Client: What chemical problem does this site on a C2 domain-containing protein from flowering plants (Mesangiospermae) pose?

Consultant: It mixes exposed hydrophobic side chains with basic residues and polar strand backbone. A binder has to cover the greasy parts without leaving buried polar groups unpaired. Every structure and outcome here is a computational prediction, not a measurement.

Client: The target sequence is: MGSPPHSHGHGQGVSSSGSSSSSSFMENLMGLLRVKIIKGVNLAVRDVRSSDPYVVVKMGKQKLKTRVIKKDVNPVWNEDLTLSVNDPSIPITLTVYDHDLFSKDDKMGDAEIDVRPFIDALKMNLESCPSGTVISKITPNRQNCLAEESQIVWSNGRVVQDMCLRLKNVECGEVELQLQWIDLPGCRGL

The starting design, a 65-residue minibinder, is: NSENLTPEQKEELESALAEKVSNARGLKKNGEDVPAEQLELMEVVYDMLGKVDEFKKFYDEIMAQ

Predicted structure:
């Protein structure tokens, strides 16, 4: 099933030997993007009582989910979803769902994240800058889903970006998140 | 070599692996396949941490579902 690093239960292996696959994957990998899903704010109600929200993040073929928080339209997840990044022009899509045990989960809105400004900041040589230096500011506009200005900051030796996203295709709701970067030795890098 | 990880790097990668294991199990529980790119990353990271046998166990678990 698929082209994973696995072979098969037959002892051959697609995965048998992930070496050549892993080499190609690593040659194109810039690093890992840690997306901390902090909280939802005033999320939509999708049931008579409330909602049981969780967040799905996609980038390319990658799909990651937070845990479900029951009966809370102001959930606090504080949960990391870590993506591999080989092409920063591919947007991250974020969708909030209401979990239902016996029926299809309803959407509670969606947003896109453009990671390019964050990646551009990572390429700068910031070692001499004081902690707290603002590298750039991204303002809400027609092309993004920001609810407020988002700053990219050099903080304690790391580039950090906080975002508050206004969800689309829904009557209300925002999601707060943070981006950080994890270097992976042996990959292509930035 | 990737095996020259600082303690901080090891902690970050171990945390990311735990997250990815949990996510992969969730996908399989819902009848979805785990993307090949995700499995490739996990294999590399498990190897960097010296935990190749743990990856093999995880992989067998996922493919048996």
């Amino acid at each position: 099933m698929g082209s994973p690093p696995h072979s098969h239960g037959h002892g051959q292996g697609v995965s048998s030997s992930g070496s050549s696959s892993s080499s190609s994957f690593m040659e194109n990998l810039m690093g890992l993007l840690r997306v901390k899903i902090i909280k939802g704010v005033n999320l939509a109600v999708r049931d008579v009582r409330s909602s049981d929200p969780y967040v799905v993040v996609k980038m390319g073929k990658q799909k990651l989910k937070t845990r479900v928080i029951k009966k809370d339209v102001n959930p606090v997840w504080n949960e990391d979803l870590t993506l591999s990044v080989n092409d920063p022009s591919i947007p991250i899509t974020l969708t909030v769902y209401d979990h239902d045990l016996f029926s299809k989960d309803d959407k509670m809105g969606d947003a896109e994240i453009d990671v390019r400004p964050f990646i551009d900041a990572l390429k700068m040589n910031l070692e001499s800058c004081p902690s707290g230096t603002v590298i750039s500011k991204i303002t809400p506009n027609r092309q993004n889903c920001l609810a407020e200005e988002s700053q990219i900051v050099w903080s304690n030796g790391r580039v950090v970006q906080d975002m508050c996203l206004r969800l689309k295709n829904v009557e209300c709701g925002e999601v707060e998140l943070q981006l950080q970067w994890i270097d992976l030795p042996g990959c292509r890098g930035l | 070599n990737s095996e020259n990880l600082t303690p901080e790097q090891k902690e970050e990668l171990e945390s990311a692996l735990a997250e990815k294991v949990s996510n992969a199990r969730g996908l399989k529980k819902n009848g979805e396949d785990v993307p090949a790119e995700q499995l490739e990353l996990m294999e590399v990271v498990y190897d960097m941490l010296g935990k190749v046998d743990e990856f093999k166990k995880f992989y067998d678990e996922i493919m048996a579902q």

How do they meet?

Consultant: Binder helix 1 runs along the target's strands, from R34 and R158 past T82 to K65. Loop residue E32 pairs with target K63 and K65, and helix 2 covers target F25, M26 and L184. This design is the incumbent until another beats it.

Client: What does E8F do in helix 1?

Consultant: It is predicted to be neutral. E8 has no lasting target contact, whereas the phenylalanine rests against target R158. The pose shifts and binder E40 leaves target F25, so gain and loss may cancel.

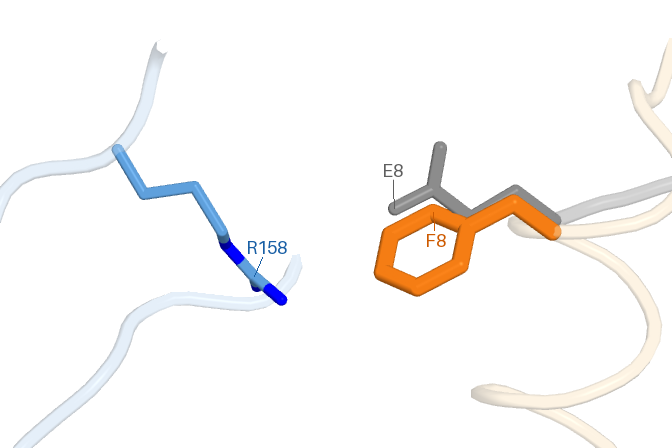
E8F beside target R158, with the old side chain gray, the new one orange and target residues blue. In every panel, a dashed line is a polar contact in that particular model; a bond that most other predictions lack is treated as absent in the text.

Client: And E12Q, a turn further along?

Consultant: Predicted binding is far weaker. E12 forms salt bridges with target R34 and R158 and leans on I182. Glutamine has a similar shape but no charge, and in a different pose it ends up against target M26, hydrogen-bonding to its backbone. The charge probably helps locate the helix.

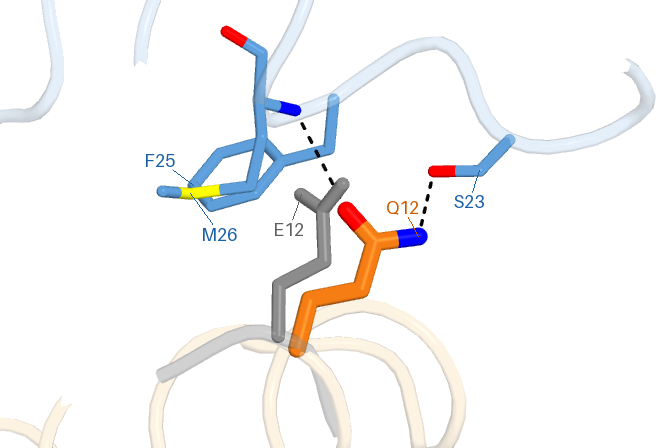
E12Q with target S23, F25 and M26, the old binder laid onto the new pose.

Client: What about E37K in helix 2?

Consultant: Computed binding goes down sharply. E37 lies against target F25 and Q62 and hydrogen-bonds to S84. In the shifted pose, lysine only grazes Q62 and N86. It cannot accept a hydrogen bond, and its positive charge may suit this lysine-rich region poorly.

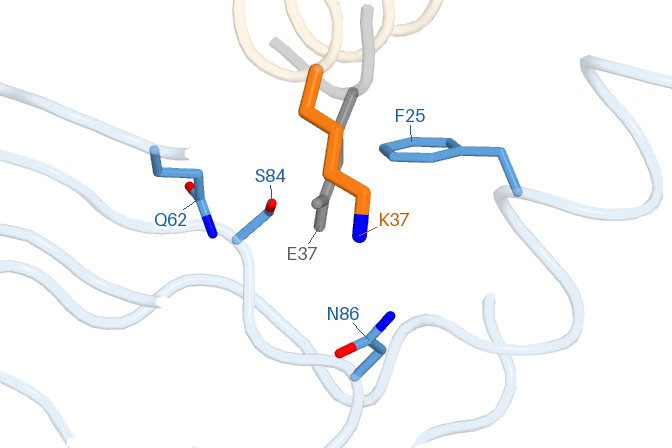
E37K with target F25, Q62, S84 and N86.

Client: How does M63L fare in helix 3?

Consultant: Predicted binding is essentially unchanged. Neither side chain holds a contact with the target, so this hydrophobic swap has little to act on.

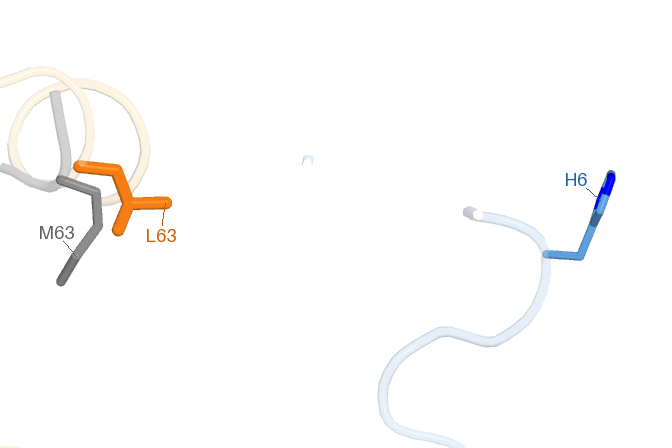
M63L with target H6.

Client: Back in helix 1, what happens with E19L?

Consultant: It is expected to reduce affinity greatly. E19 lies along target D80, L81 and T82, hydrogen-bonding to both the side chain and backbone of T82. Leucine cannot make those bonds and touches only D80 as the pose shifts. The strand seems to need a polar partner here.

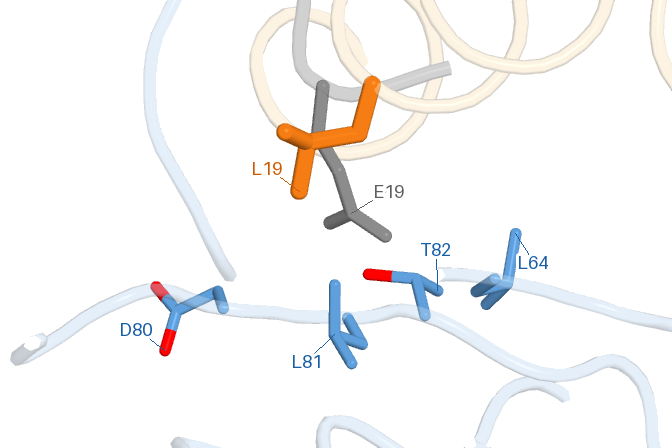
E19L with target L64, D80, L81 and T82.

Client: And N23D, on the same helix?

Consultant: That mutation is predicted to be strongly deleterious. N23 sits against target L64 and hydrogen-bonds to the K65 backbone, while aspartate has no stable contact and the binder docks differently. Aspartate lacks the amide's hydrogen-bond donor and is costlier to bury, and either could explain the result.

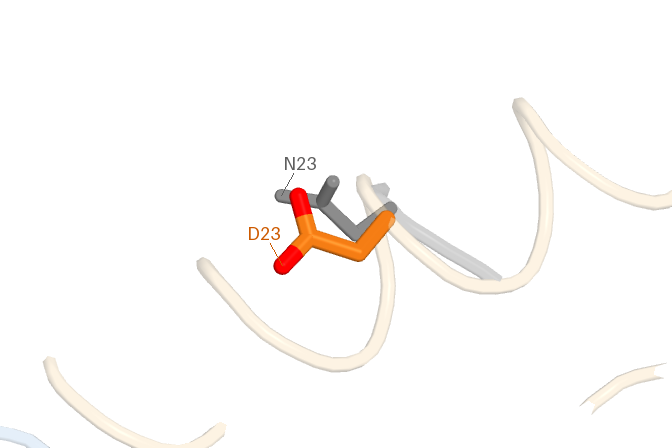
N23D, with the old binder laid onto the new pose and no target residue near enough to draw.

Client: What does E19V give?

Consultant: Much weaker predicted binding. Like leucine, valine keeps only target D80 and loses the T82 hydrogen bonds. The pose shifts, bringing binder L41 onto target M26 but breaking binder E32's salt bridges to K63 and K65. Both substitutions point to the importance of glutamate's polar tip.

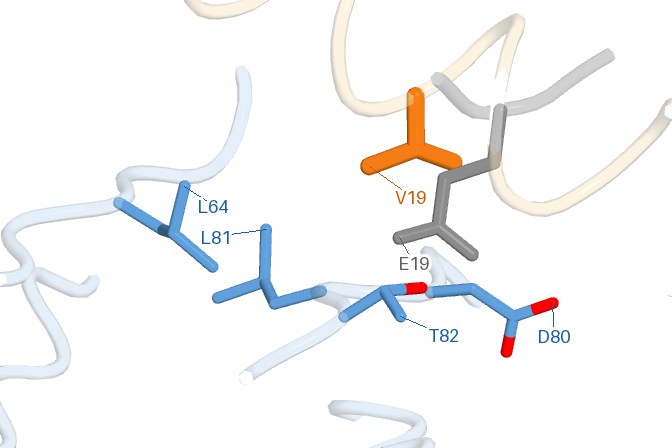
E19V with target L64, D80, L81 and T82.

Client: How about L41N in helix 2?

Consultant: It is predicted to diminish binding. L41 nestles against target F25 and L32, whereas asparagine meets S84 and hydrogen-bonds to N86. The shifted pose adds contacts elsewhere, including binder V44 with target F25, but these apparently cannot replace leucine on that hydrophobic patch.

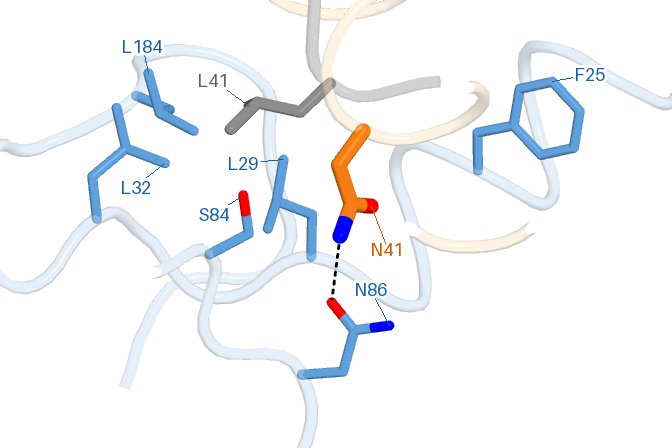
L41N with target F25, L29, L32, S84, N86 and L184.

Client: And L13M in helix 1?

Consultant: Computed binding goes down. L13 touches target L184, and methionine reaches P185 as well, with a shift in pose. The contacts alone do not explain the decline.

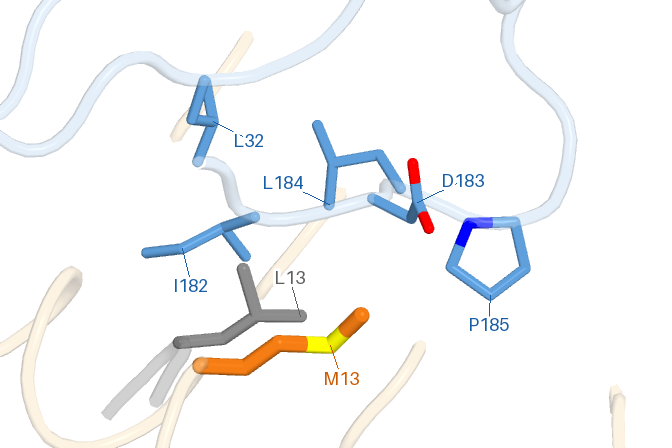
L13M with target L32, I182, D183, L184 and P185.

Client: What comes of A16I, also in helix 1?

Consultant: It is predicted to boost binding, and this design becomes the incumbent. Alanine only brushes target T82, while isoleucine reaches I182, plausibly filling spare room with hydrophobic surface. As the pose adjusts, binder P35 meets target K61 and binder L13 leaves L184.

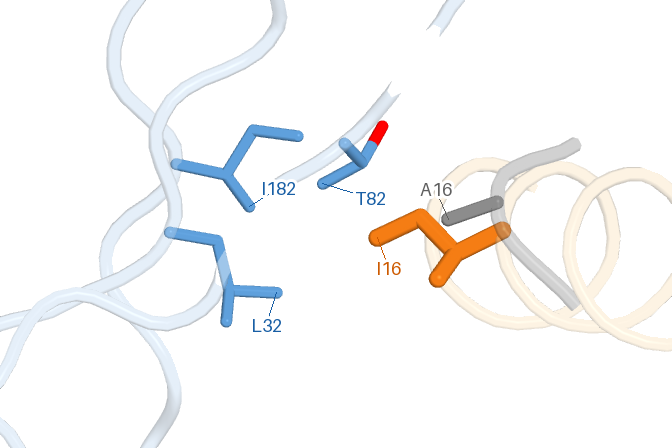
A16I with target L32, T82 and I182.

Client: With I16 in place, what does M48S do in helix 2?

Consultant: Predicted binding stays about level. M48 lies against target L184 and P185, and serine keeps neither contact, so they appear dispensable. The incumbent retains methionine.

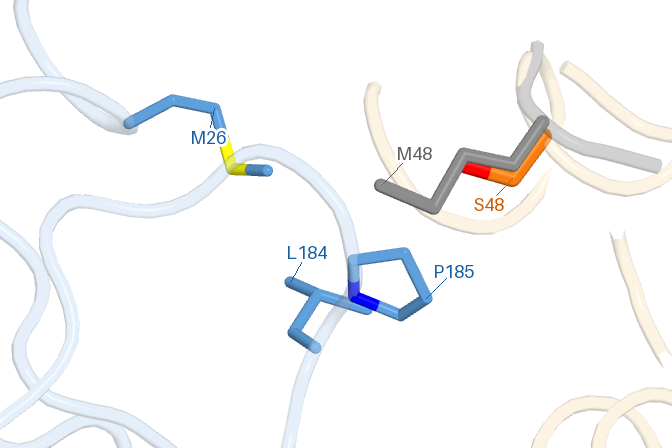
M48S with target M26, L184 and P185.

Client: And V52P in helix 3?

Consultant: The predicted effect is neutral. Neither residue engages the target. Proline often disrupts helices, but this position is near the helix's start, where it is more easily accommodated.

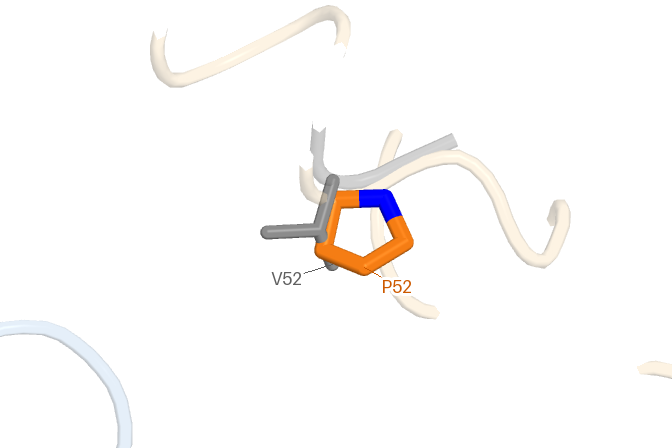
V52P, with no target residue near enough to draw.

Client: What about M48V?

Consultant: Predicted binding is weaker. Valine keeps target P185 but not L184, and the pose shifts: binder N23 loses L64 and the K65 backbone, and binder P35 loses K61. Since serine is tolerated, the missing L184 contact is an unlikely cause. Valine's branched shape may instead disturb how the helix sits.

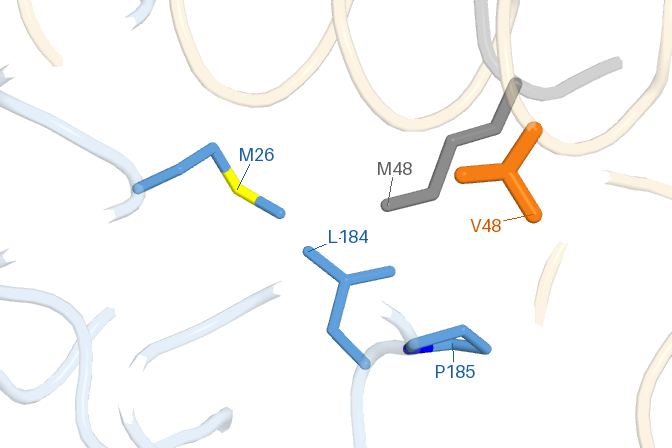
M48V with target M26, L184 and P185.

Client: How does K20Q fare in helix 1?

Consultant: It is expected to enhance affinity, making A16I/K20Q the incumbent. Glutamine keeps lysine's hydrogen bond to the target T82 backbone, though not its close packing there. Binder I16 now also touches T82, while binder P35 and Q38 reach target Q62 and L64, respectively. Shedding a positive charge near a basic surface may let the helices settle better.

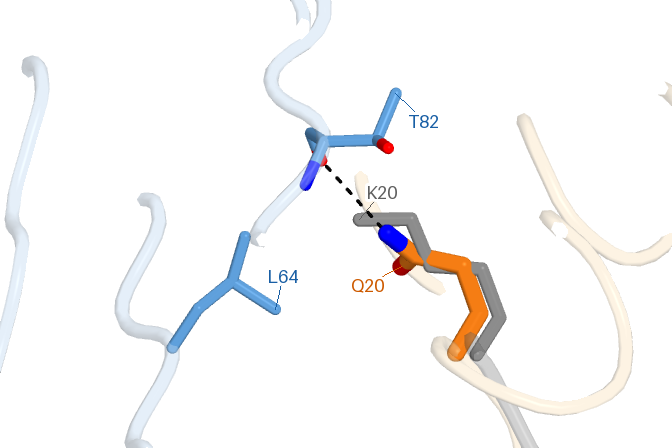
K20Q with target L64 and T82.

Client: And I16W on that background?

Consultant: Computed binding goes down steeply. Isoleucine touches target T82 and I182, and tryptophan exchanges I182 for L32. The shifted binder gains contacts with target L29, L184 and P185, but its N23 loses the K65 backbone bond and its P35 leaves K61 and Q62. With isoleucine ahead of both alanine and tryptophan, the space seems to fit a medium-sized side chain.

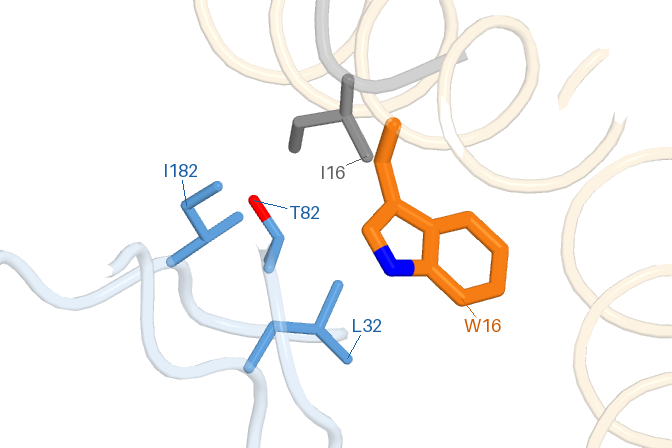
I16W with target L32, T82 and I182.

Client: What does E12D do?

Consultant: It is predicted to be neutral. Aspartate preserves the salt bridges to target R34 and R158 and the I182 contact, and binder E8 also pairs with R158. Set beside E12Q, this suggests that charge matters more than length. The incumbent keeps E12.

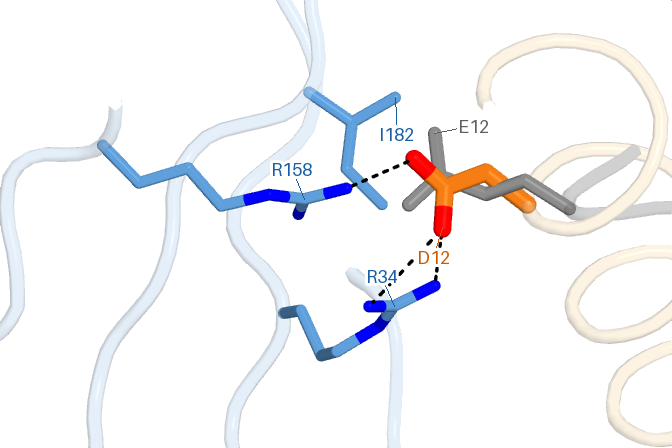
E12D with target R34, R158 and I182.

Client: And E37D?

Consultant: Computed binding hardly moves. In the incumbent, E37 touches only target Q62, and aspartate adds F25 to no evident benefit. Either acid seems acceptable, unlike the lysine in the earlier design.

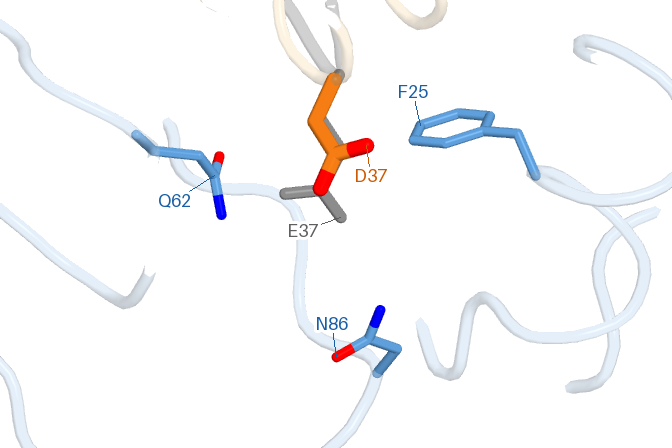
E37D with target F25, Q62 and N86.

Client: What happens with E40K in helix 2?

Consultant: Expected affinity is about the same. E40 rests against target S21 and F25, and lysine keeps F25. That contact may rely on the aliphatic stem both residues share, leaving the charge unimportant.

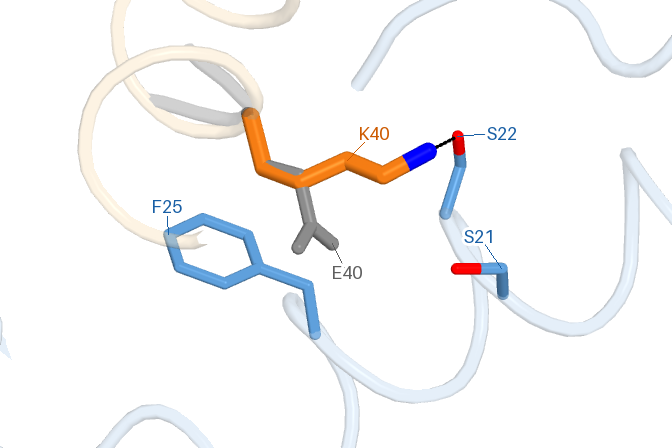
E40K with target S21, S22 and F25.

Client: Which design is best overall?

Consultant: A16I/K20Q, with far stronger predicted binding than the starting design and a confidently modelled interface.

Its sequence is: NSENLTPEQKEELESILAEQVSNARGLKKNGEDVPAEQLELMEVVYDMLGKVDEFKKFYDEIMAQ

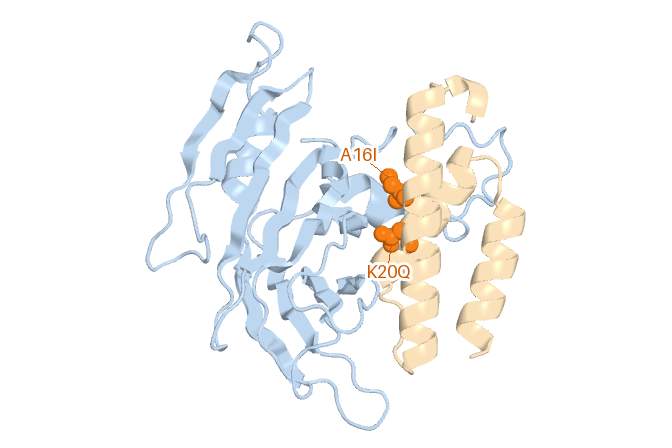
The final complex, with the target pale blue, the binder pale orange and the side chains that differ from the start as orange spheres.

Client: So what does this target want from a binder?

Consultant: The predictions favor a first helix that matches the strands' chemistry point by point. That means an acid at binder position 12 for target R34 and R158, and a medium hydrophobe such as isoleucine at 16 for T82 and I182. Binder E19 and Q20 supply hydrogen bonds to target T82, and N23 bonds to the K65 backbone. In helix 2, the predictions favor leucine at 41 for target F25 and L32, and an acid at 37 near Q62.

They disfavor losing the charge at binder position 12, an aliphatic residue at 19, aspartate at 23, lysine at 37, asparagine at 41 and tryptophan at 16. Methionine at 13 and valine at 48 also lower predicted binding, for less clear reasons. Positions 8, 40, 52 and 63 tolerate the substitutions tried. Throughout, an added contact seems to be worth little if it pulls the binder away from its polar anchors.